# Changes to a minibinder against a bacterial pyridoxamine 5'-phosphate oxidase domain protein

The target is a bacterial pyridoxamine 5'-phosphate oxidase N-terminal domain-containing protein.

Target sequence: MSEELKRQILSYIEGHNTMTLGTSHGDVPWAATVFYASDGLRLYFFSAPDSRHCQNLAANPRVAVTVQEDYRDWRRIKGIQLEGKVVAVDSLVEKGKAMIVYARKYPEVMKIFTNPASGLLYQAFLKVKFYCVVPERIFYIDNEQGFGKRQELMIRESTV

Starting binder sequence: MLKSLEELLDEVAKERGKPKDNPEVKKQAYAKAIEQLVEELGDKLSTEELTEAFAKVVEDNPEASKKVQEELDK

Predicted structure:
Amino acid sequence: MSEELKRQILSYIEGHNTMTLGTSHGDVPWAATVFYASDGLRLYFFSAPDSRHCQNLAANPRVAVTVQEDYRDWRRIKGIQLEGKVVAVDSLVEKGKAMIVYARKYPEVMKIFTNPASGLLYQAFLKVKFYCVVPERIFYIDNEQGFGKRQELMIRESTV
Amino acid sequence: MLKSLEELLDEVAKERGKPKDNPEVKKQAYAKAIEQLVEELGDKLSTEELTEAFAKVVEDNPEASKKVQEELDK
């Protein structure tokens, strides 16, 4: 397994802010873009549980994810494509970790969420839950390294 | 200065006009606890060390720790 490929993937994930979640209900796909903060290959996000993507994930935790920029020049395209599962972050300690990871990346956002004077944003924070994307297969695309190539990082199955 | 979890619960409860055991009060108090840990210690501690510090804050409040372990999710 290439440690260089893992480093490139981690660097790309850490250098970006939004991901697009591909979810489904039956055969009906849905795409939703969310902010994330990462810890290694784990991608944390928060959303209202009644959002369409969270309702889909409650019924079927399988997810596809892309992380990419809006490239004008196709020869410079880079990005992450992955598949995996979304788990709800339910324990207080794991919620704390998710909030710590998020607060380190977006400290100004946490100040808004904890300030009652922020109004609607304060109220929105009361309604959200944290979720974690747990990747099962990850591909790195970098057209500067080889047009059309996808490099797969093999993720070893972890045991408890 | 780092406030204790009990101090934060008192402050948020007063702010919201609700009892300390209210789920919204707890959520905001925990968010404030994390905000202060990251602000005061984020440059000095890793994410794992900050998580351990937060876990210790929860454990050192026996009522909150017991409630959390019994709390499934809301």

All structures and effects described here are computed predictions, and none has been confirmed by experiment.

1. With the starting binder as the parent sequence, we begin with Glu15→Ile and Val38→Asp. Glu15, in helix 1, grazes target Pro116, while Val38, in helix 2, rests against target Ile100, Ala103 and Arg104. The variant scores far below the parent sequence and is dropped. No reliable complex is predicted. A carboxylate probably suits this largely nonpolar patch poorly, although either change could be responsible.

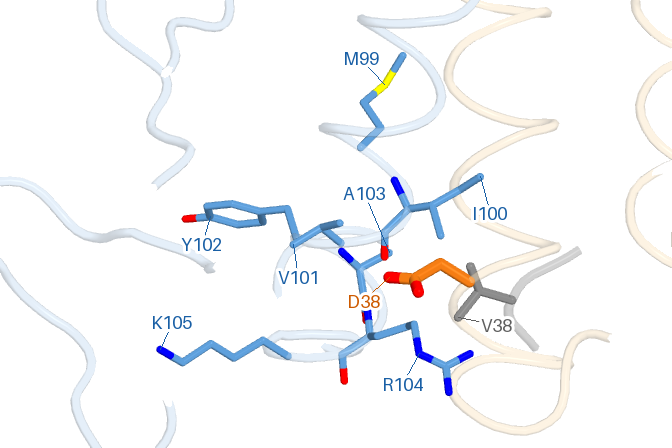
Val38→Asp near target Ile100, Ala103 and Arg104, with the old side chain gray, the new one orange and target residues blue. Only one of the repeated predictions is pictured each time, with dashes for its possible hydrogen bonds; the text goes by what most predictions agree on, which may be fewer bonds.

2. Next come Gln28→Leu, Val58→Arg and Asp73→Lys. Gln28 hydrogen-bonds to the target's Phe113 backbone and lies against its Tyr122 and Phe125. Val58 touches target Leu92, and Asp73 has no consistent partner. Predicted affinity is much lower, so the parent sequence stays. With the binder's placement uncertain, we cannot separate the removal of a hydrogen-bonding amide from the two changes in charge.

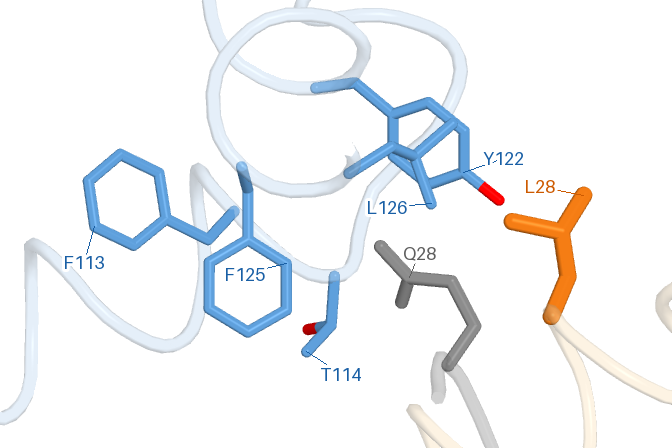
Gln28→Leu beside target Phe113, Tyr122 and Phe125.

3. Val38→Ala shortens the side chain that meets target Ile100, Ala103 and Arg104. This single change is computed to be strongly unfavorable and is not kept. The binder has no dependable position on the target, which suggests that valine's two methyl groups supply important hydrophobic packing.

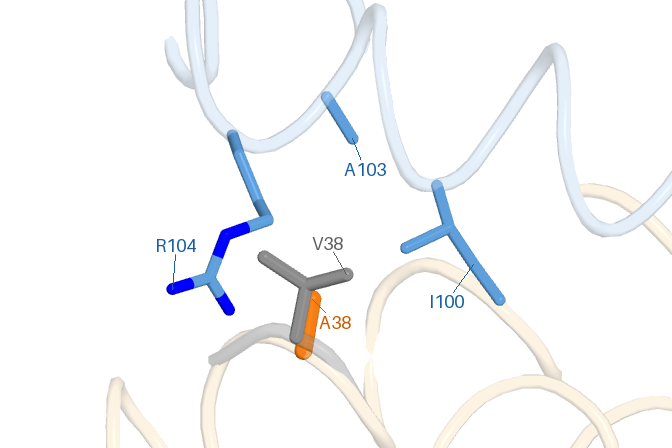
Val38→Ala facing target Ile100, Ala103 and Arg104.

4. This variant combines Glu15→Trp, Arg16→Ala and Glu39→Asp. Glu15 brushes target Pro116, Arg16 hydrogen-bonds to target Tyr122, and Glu39 forms a salt bridge with target Lys111. Predicted affinity increases, and this becomes the parent sequence. Trp15 lies against Pro116, Ala16 makes no lasting contact, and Asp39 keeps the salt bridge, while binder Glu24 now bonds to Tyr122. An indole against a proline ring is a plausible source of the gain, but that change is not tested alone.

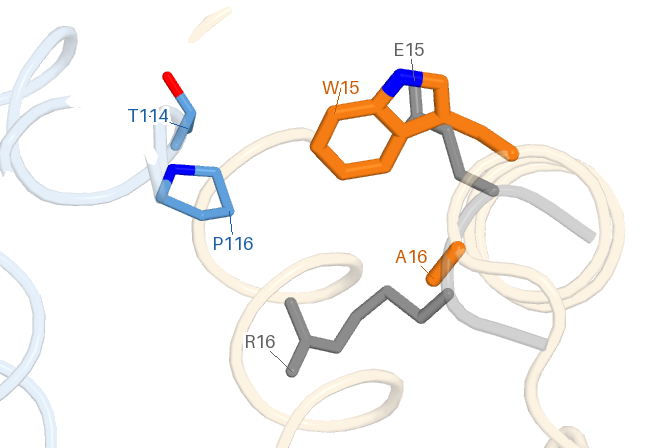
Glu15→Trp and Arg16→Ala near target Thr114 and Pro116.

5. Leu45→Trp alters the loop after helix 2, where the binder's backbone hydrogen-bonds to target Arg104. The result is a poorer predicted binder, and leucine stays. The backbone bond survives. Farther away, binder Lys27 gains hydrogen bonds while binder Glu24 and Tyr30 lose theirs, so the larger side chain may shift how the binder sits.

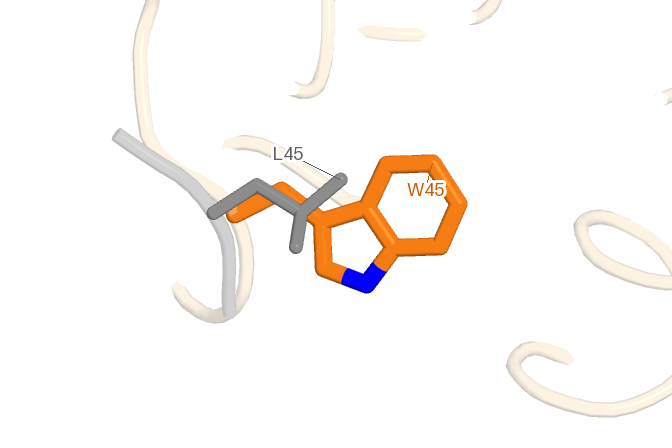
Leu45→Trp, with no target residue close enough to be drawn.

6. In helix 3 we have Thr47→Tyr and Leu50→Ala. Thr47 lightly touches target Ile100, Val101 and Arg104, and Leu50 presses against the same Ile100 and Arg104. Predicted affinity decreases sharply, and both changes are dropped. No trustworthy arrangement emerges. Losing leucine's bulk could leave a gap, or the tyrosine could crowd the target helix.

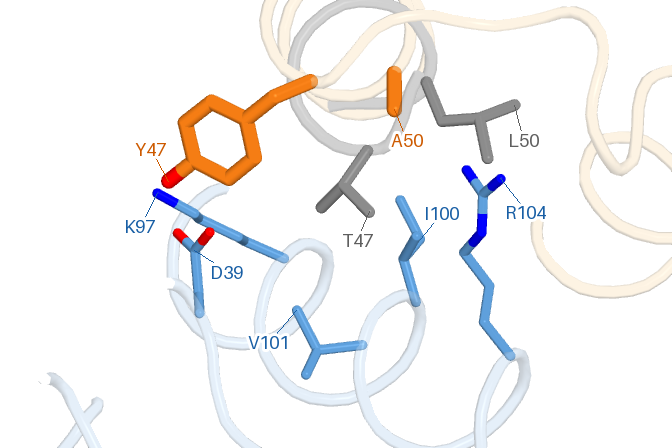
Thr47→Tyr and Leu50→Ala opposite target Ile100, Val101 and Arg104.

7. Now consider Gln28→Ala and Tyr30→Leu. Gln28 currently hydrogen-bonds to target Tyr122. Tyr30 bonds to the target backbone at Leu92 and Gly96, with its ring among target Leu92, Lys95 and Met99. The variant scores about level with the parent sequence, which is retained. Ala28 only skims Tyr122, but Leu30 still meets Leu92 and Met99, so nonpolar contact may matter more at position 30 than the hydroxyl does.

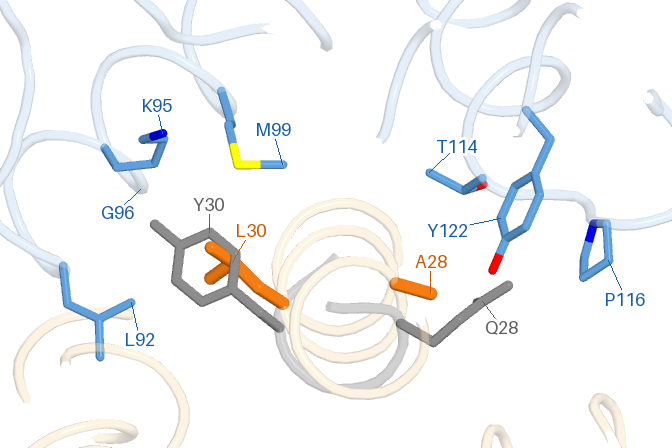
Gln28→Ala and Tyr30→Leu with target Leu92, Met99 and Tyr122.

8. Ala16→Arg restores the original residue where alanine has no regular target partner. Predicted affinity is essentially unchanged, and alanine remains. The arginine just reaches target Pro116 and does not recover its bond to target Tyr122. The gain in variant 4 therefore probably comes from Trp15, Asp39 or both.

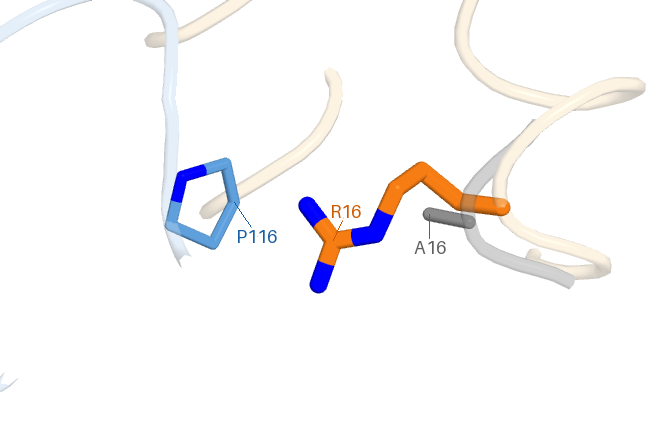
Ala16→Arg near target Pro116.

9. Three neighbors in helix 2 change together: Tyr30→Ala, Ala31→Tyr and Lys32→Tyr. Tyr30 contacts target Leu92, Lys95, Gly96 and Met99; Ala31 sits close to target Met99, Met110, Phe113 and Thr114; and Lys32 leans on that threonine. This is a far poorer predicted binder and is discarded. Without a credible complex, we can only infer that position 30 misses its bulk or that a new ring, perhaps at 31, lacks room.

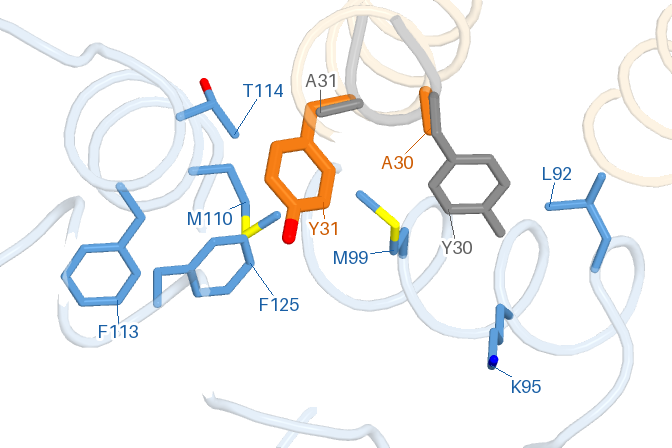
Tyr30→Ala and Ala31→Tyr among target Leu92, Met99, Met110 and Phe113.

10. Gln28→Asp comes with Tyr30→Phe. Gln28 bonds to target Tyr122, and Tyr30 to the target backbone at Leu92 and Gly96. The variant scores above the parent sequence and replaces it. Asp28 keeps the Tyr122 bond. Phe30 gives up the backbone bonds and nestles among target Leu92, Lys95, Gly96, Met99 and Phe130. This mostly hydrophobic pocket may prefer a ring with no hydroxyl to strip of water, though this pair alone cannot assign credit.

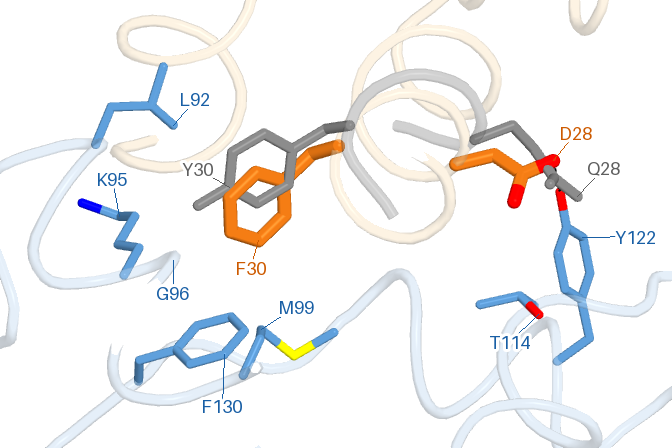
Gln28→Asp and Tyr30→Phe with target Leu92, Met99, Tyr122 and Phe130.

11. Asp28→Gln returns an amide to the position that touches and bonds to target Tyr122. Predicted affinity is higher, giving us a new parent sequence. Gln28 stays against Tyr122 and bonds to the target's Phe113 backbone, probably because it is longer and can donate a hydrogen bond. Binder Glu24 also regains Tyr122. Since this sequence differs from variant 4 only by Phe30, phenylalanine is itself favored over tyrosine.

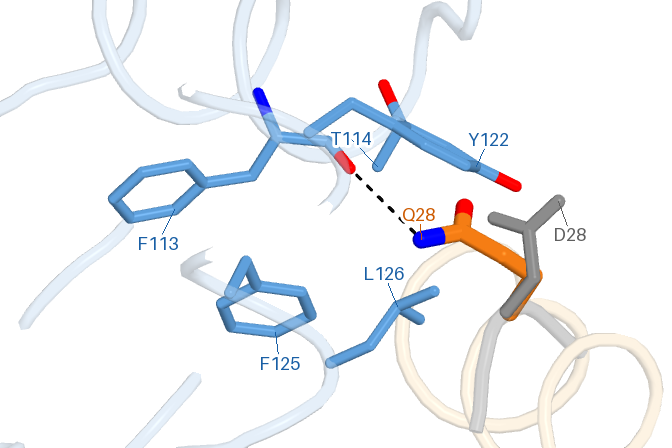
Asp28→Gln beside target Phe113, Thr114 and Tyr122.

12. Pro19→Gly is paired with Asp73→Asn. Pro19 is a loop residue with no persistent target contact. Asp73, in helix 4, now forms a salt bridge with target Lys95 and bonds through its backbone to target Lys129. The pair is computed to be highly unfavorable and is not adopted. Asn73 hydrogen-bonds to Lys95 and the target's Asp90 backbone, and binder Trp15 leaves target Pro116. The lost charge, a looser loop or both may be responsible.

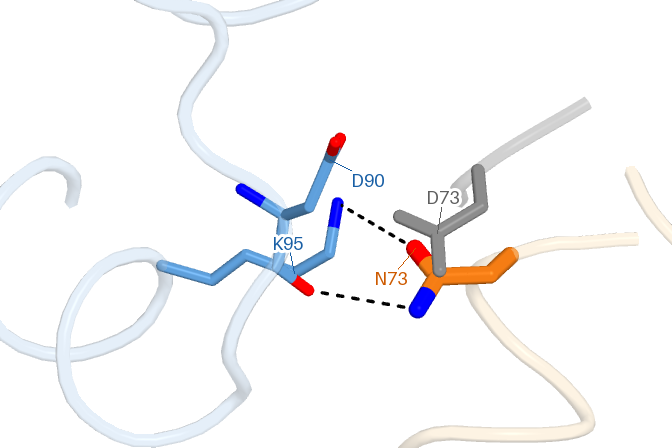
Asp73→Asn near target Asp90 and Lys95.

13. Phe54→Leu and Val58→Ala shrink two side chains in helix 3. Both cover target Leu92 and Val93, and Phe54 also meets target Gly96. The variant scores far below the parent sequence, which stands. Leu54 retains only Gly96, and Ala58 hardly reaches the other two. Uncovering this hydrophobic surface is the likely cost.

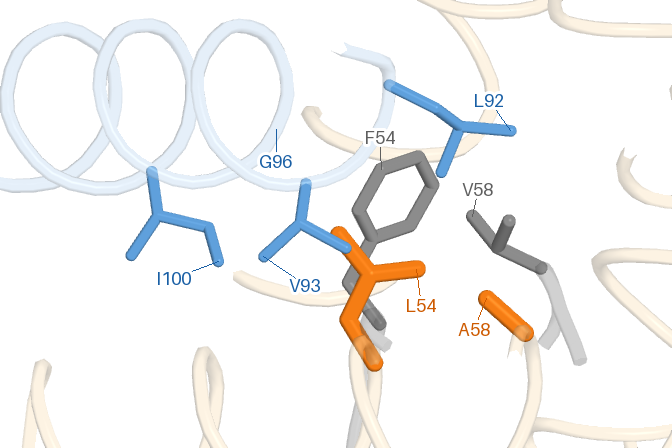
Phe54→Leu and Val58→Ala opposite target Leu92, Val93 and Gly96.

14. Next are Lys27→Arg and Phe30→Tyr. Lys27 lies along target Leu126 and bonds to its backbone, while Phe30 fills the pocket that includes target Phe130. Predicted affinity decreases, and neither is kept. Arg27 adds a bond to the target's Val128 backbone. Tyr30 bonds to the target backbone at Leu92, Lys95 and Gly96 but loses Phe130. This fits the earlier preference for phenylalanine despite the extra hydrogen bonds, although arginine may contribute.

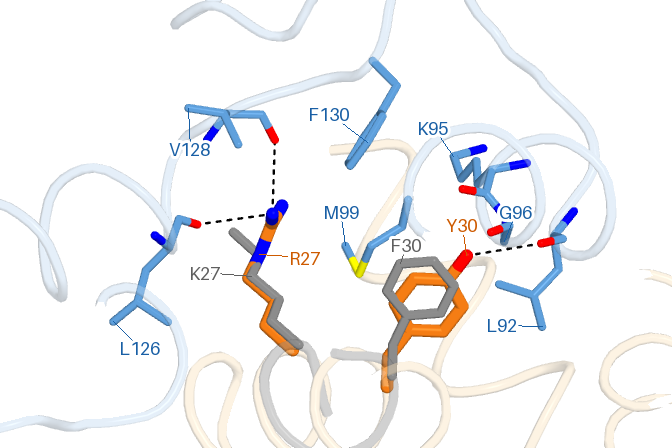
Lys27→Arg and Phe30→Tyr with target Leu92, Leu126, Val128 and Phe130.

15. Asp73→Trp replaces the residue linked to target Lys95 and Lys129. Predicted affinity is far lower, so aspartate stays. Trp73 instead rests on target Asp90 and Ser91, and binder Gln69 loses its contacts with them. The indole apparently sacrifices a charge pair and disturbs a neighbor too.

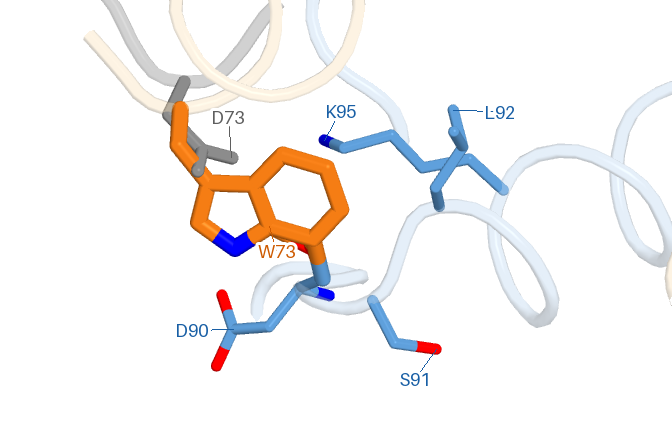
Asp73→Trp beside target Asp90, Ser91 and Lys95.

16. Here Val58→Ala accompanies Leu72→Tyr. Val58 touches target Leu92 and Val93, and Leu72 touches target Lys95. The pair is computed to be roughly neutral, and the parent sequence is unchanged. Ala58 loses contact, while Tyr72 adds target Phe130. This points toward Phe54→Leu as the main cost in variant 13, unless Tyr72 compensates here. Binder Asp73 also loses its salt bridge, and the contacts do not explain why that is tolerated.

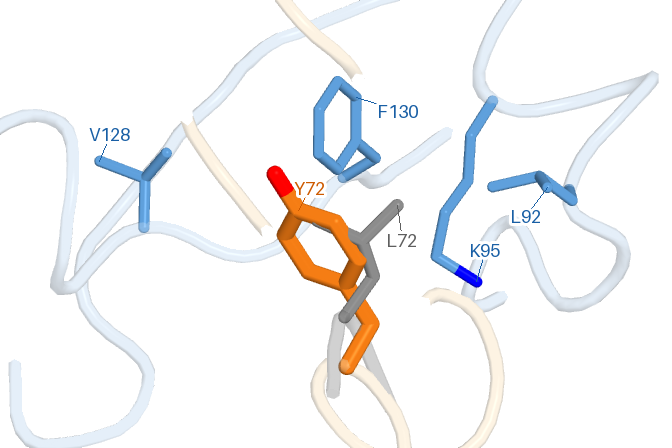
Leu72→Tyr near target Lys95 and Phe130.

17. Glu24→Trp and Gln28→Tyr put two rings on helix 2. Glu24 bonds to target Tyr122 and touches target Leu126, while Gln28 bonds to the target's Phe113 backbone. The variant scores below the parent sequence and is set aside. Both rings reach target Pro116 and Tyr122, and Tyr28 bonds to the target backbone at Thr114 instead. The added surface may not repay the loss of glutamine's fit.

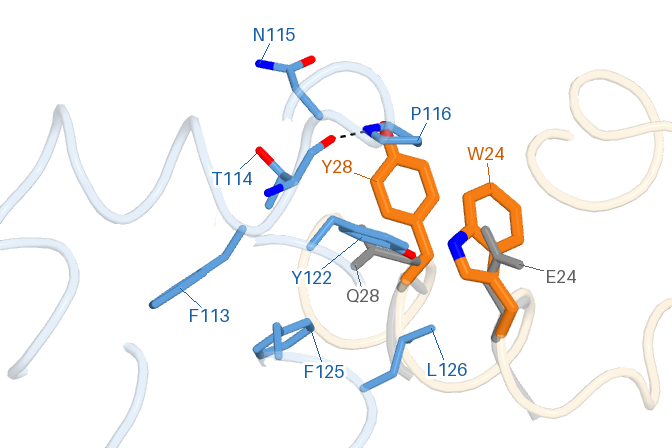
Glu24→Trp and Gln28→Tyr around target Thr114, Pro116 and Tyr122.

18. With Glu24→Lys and Lys27→Gln, we change the residues that bond to target Tyr122 and the target's Leu126 backbone, respectively. The result is a poorer predicted binder and is not carried forward. Both new side chains touch Leu126, but both bonds disappear. Binder Trp15 also leaves target Pro116, and binder Gln28 switches partners, suggesting a wider disturbance of this polar network.

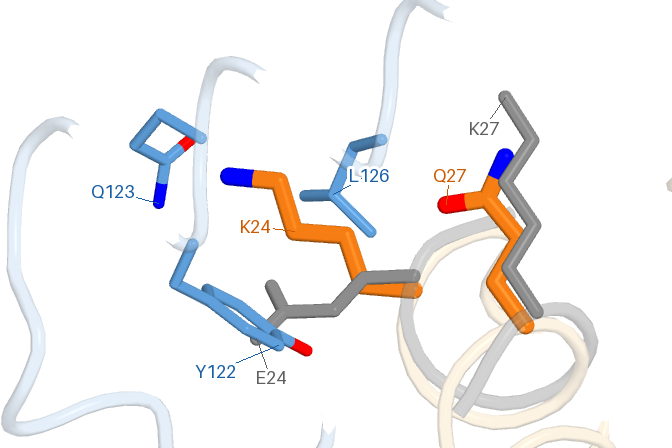
Glu24→Lys and Lys27→Gln near target Tyr122 and Leu126.

19. Thr51→Ile changes a helix 3 residue lying against target Lys97. Predicted affinity stays about the same, and threonine is retained. Ile51 also reaches target Ile100, but binder Val38 loses target Ala103, so the two effects may cancel.

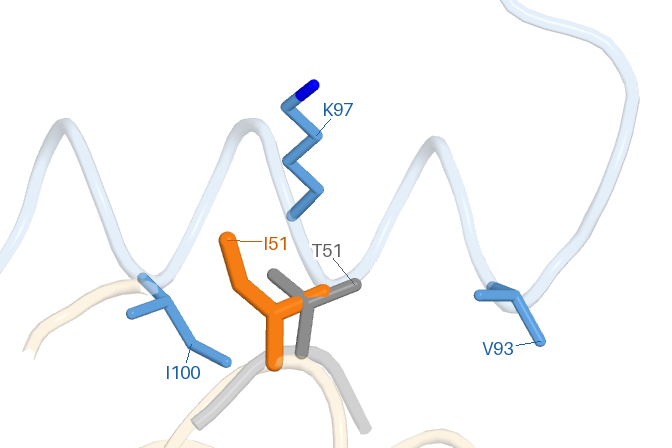
Thr51→Ile beside target Val93, Lys97 and Ile100.

The best design overall is variant 11. It carries Glu15→Trp, Arg16→Ala, Tyr30→Phe and Glu39→Asp, and its predicted affinity is far higher than that of the starting binder.

Final sequence: MLKSLEELLDEVAKWAGKPKDNPEVKKQAFAKAIEQLVDELGDKLSTEELTEAFAKVVEDNPEASKKVQEELDK

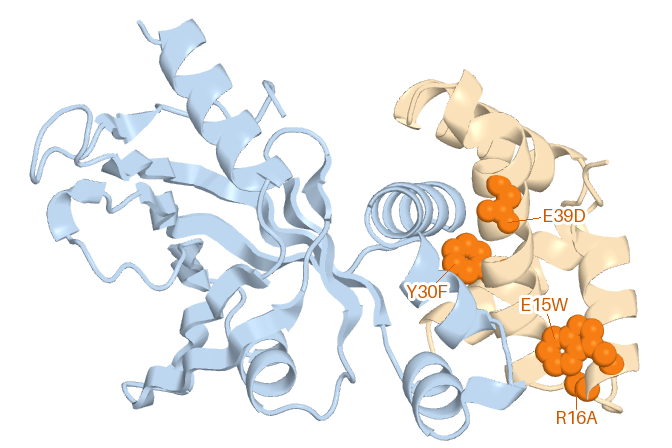
The final complex, with the target pale blue, the binder pale orange and side chains that differ from the start as orange spheres.

The predictions favor a binder whose helices 2 and 3 lay a hydrophobic face along the target helix from Leu92 to Arg104. The clearest preferences are phenylalanine at binder position 30, reaching target Phe130, and valine at 38, against target Ile100 and Ala103. Combined changes suggest keeping the bulk of binder Leu50 and Phe54 and a small residue at 31. Binder Ile34 belongs to this face but is untested.

Around that core, the predictions favor binder Gln28 for the target's Phe113 backbone and binder Asp73 near target Lys95. With less certainty, they favor binder Trp15, Glu24 and Lys27, facing target Pro116, Tyr122 and Leu126, respectively. They argue against shrinking or charging position 38, placing tryptophan at 45 or 73, and installing rings at both 24 and 28. Extra contacts or hydrogen bonds do not by themselves raise predicted affinity for this target.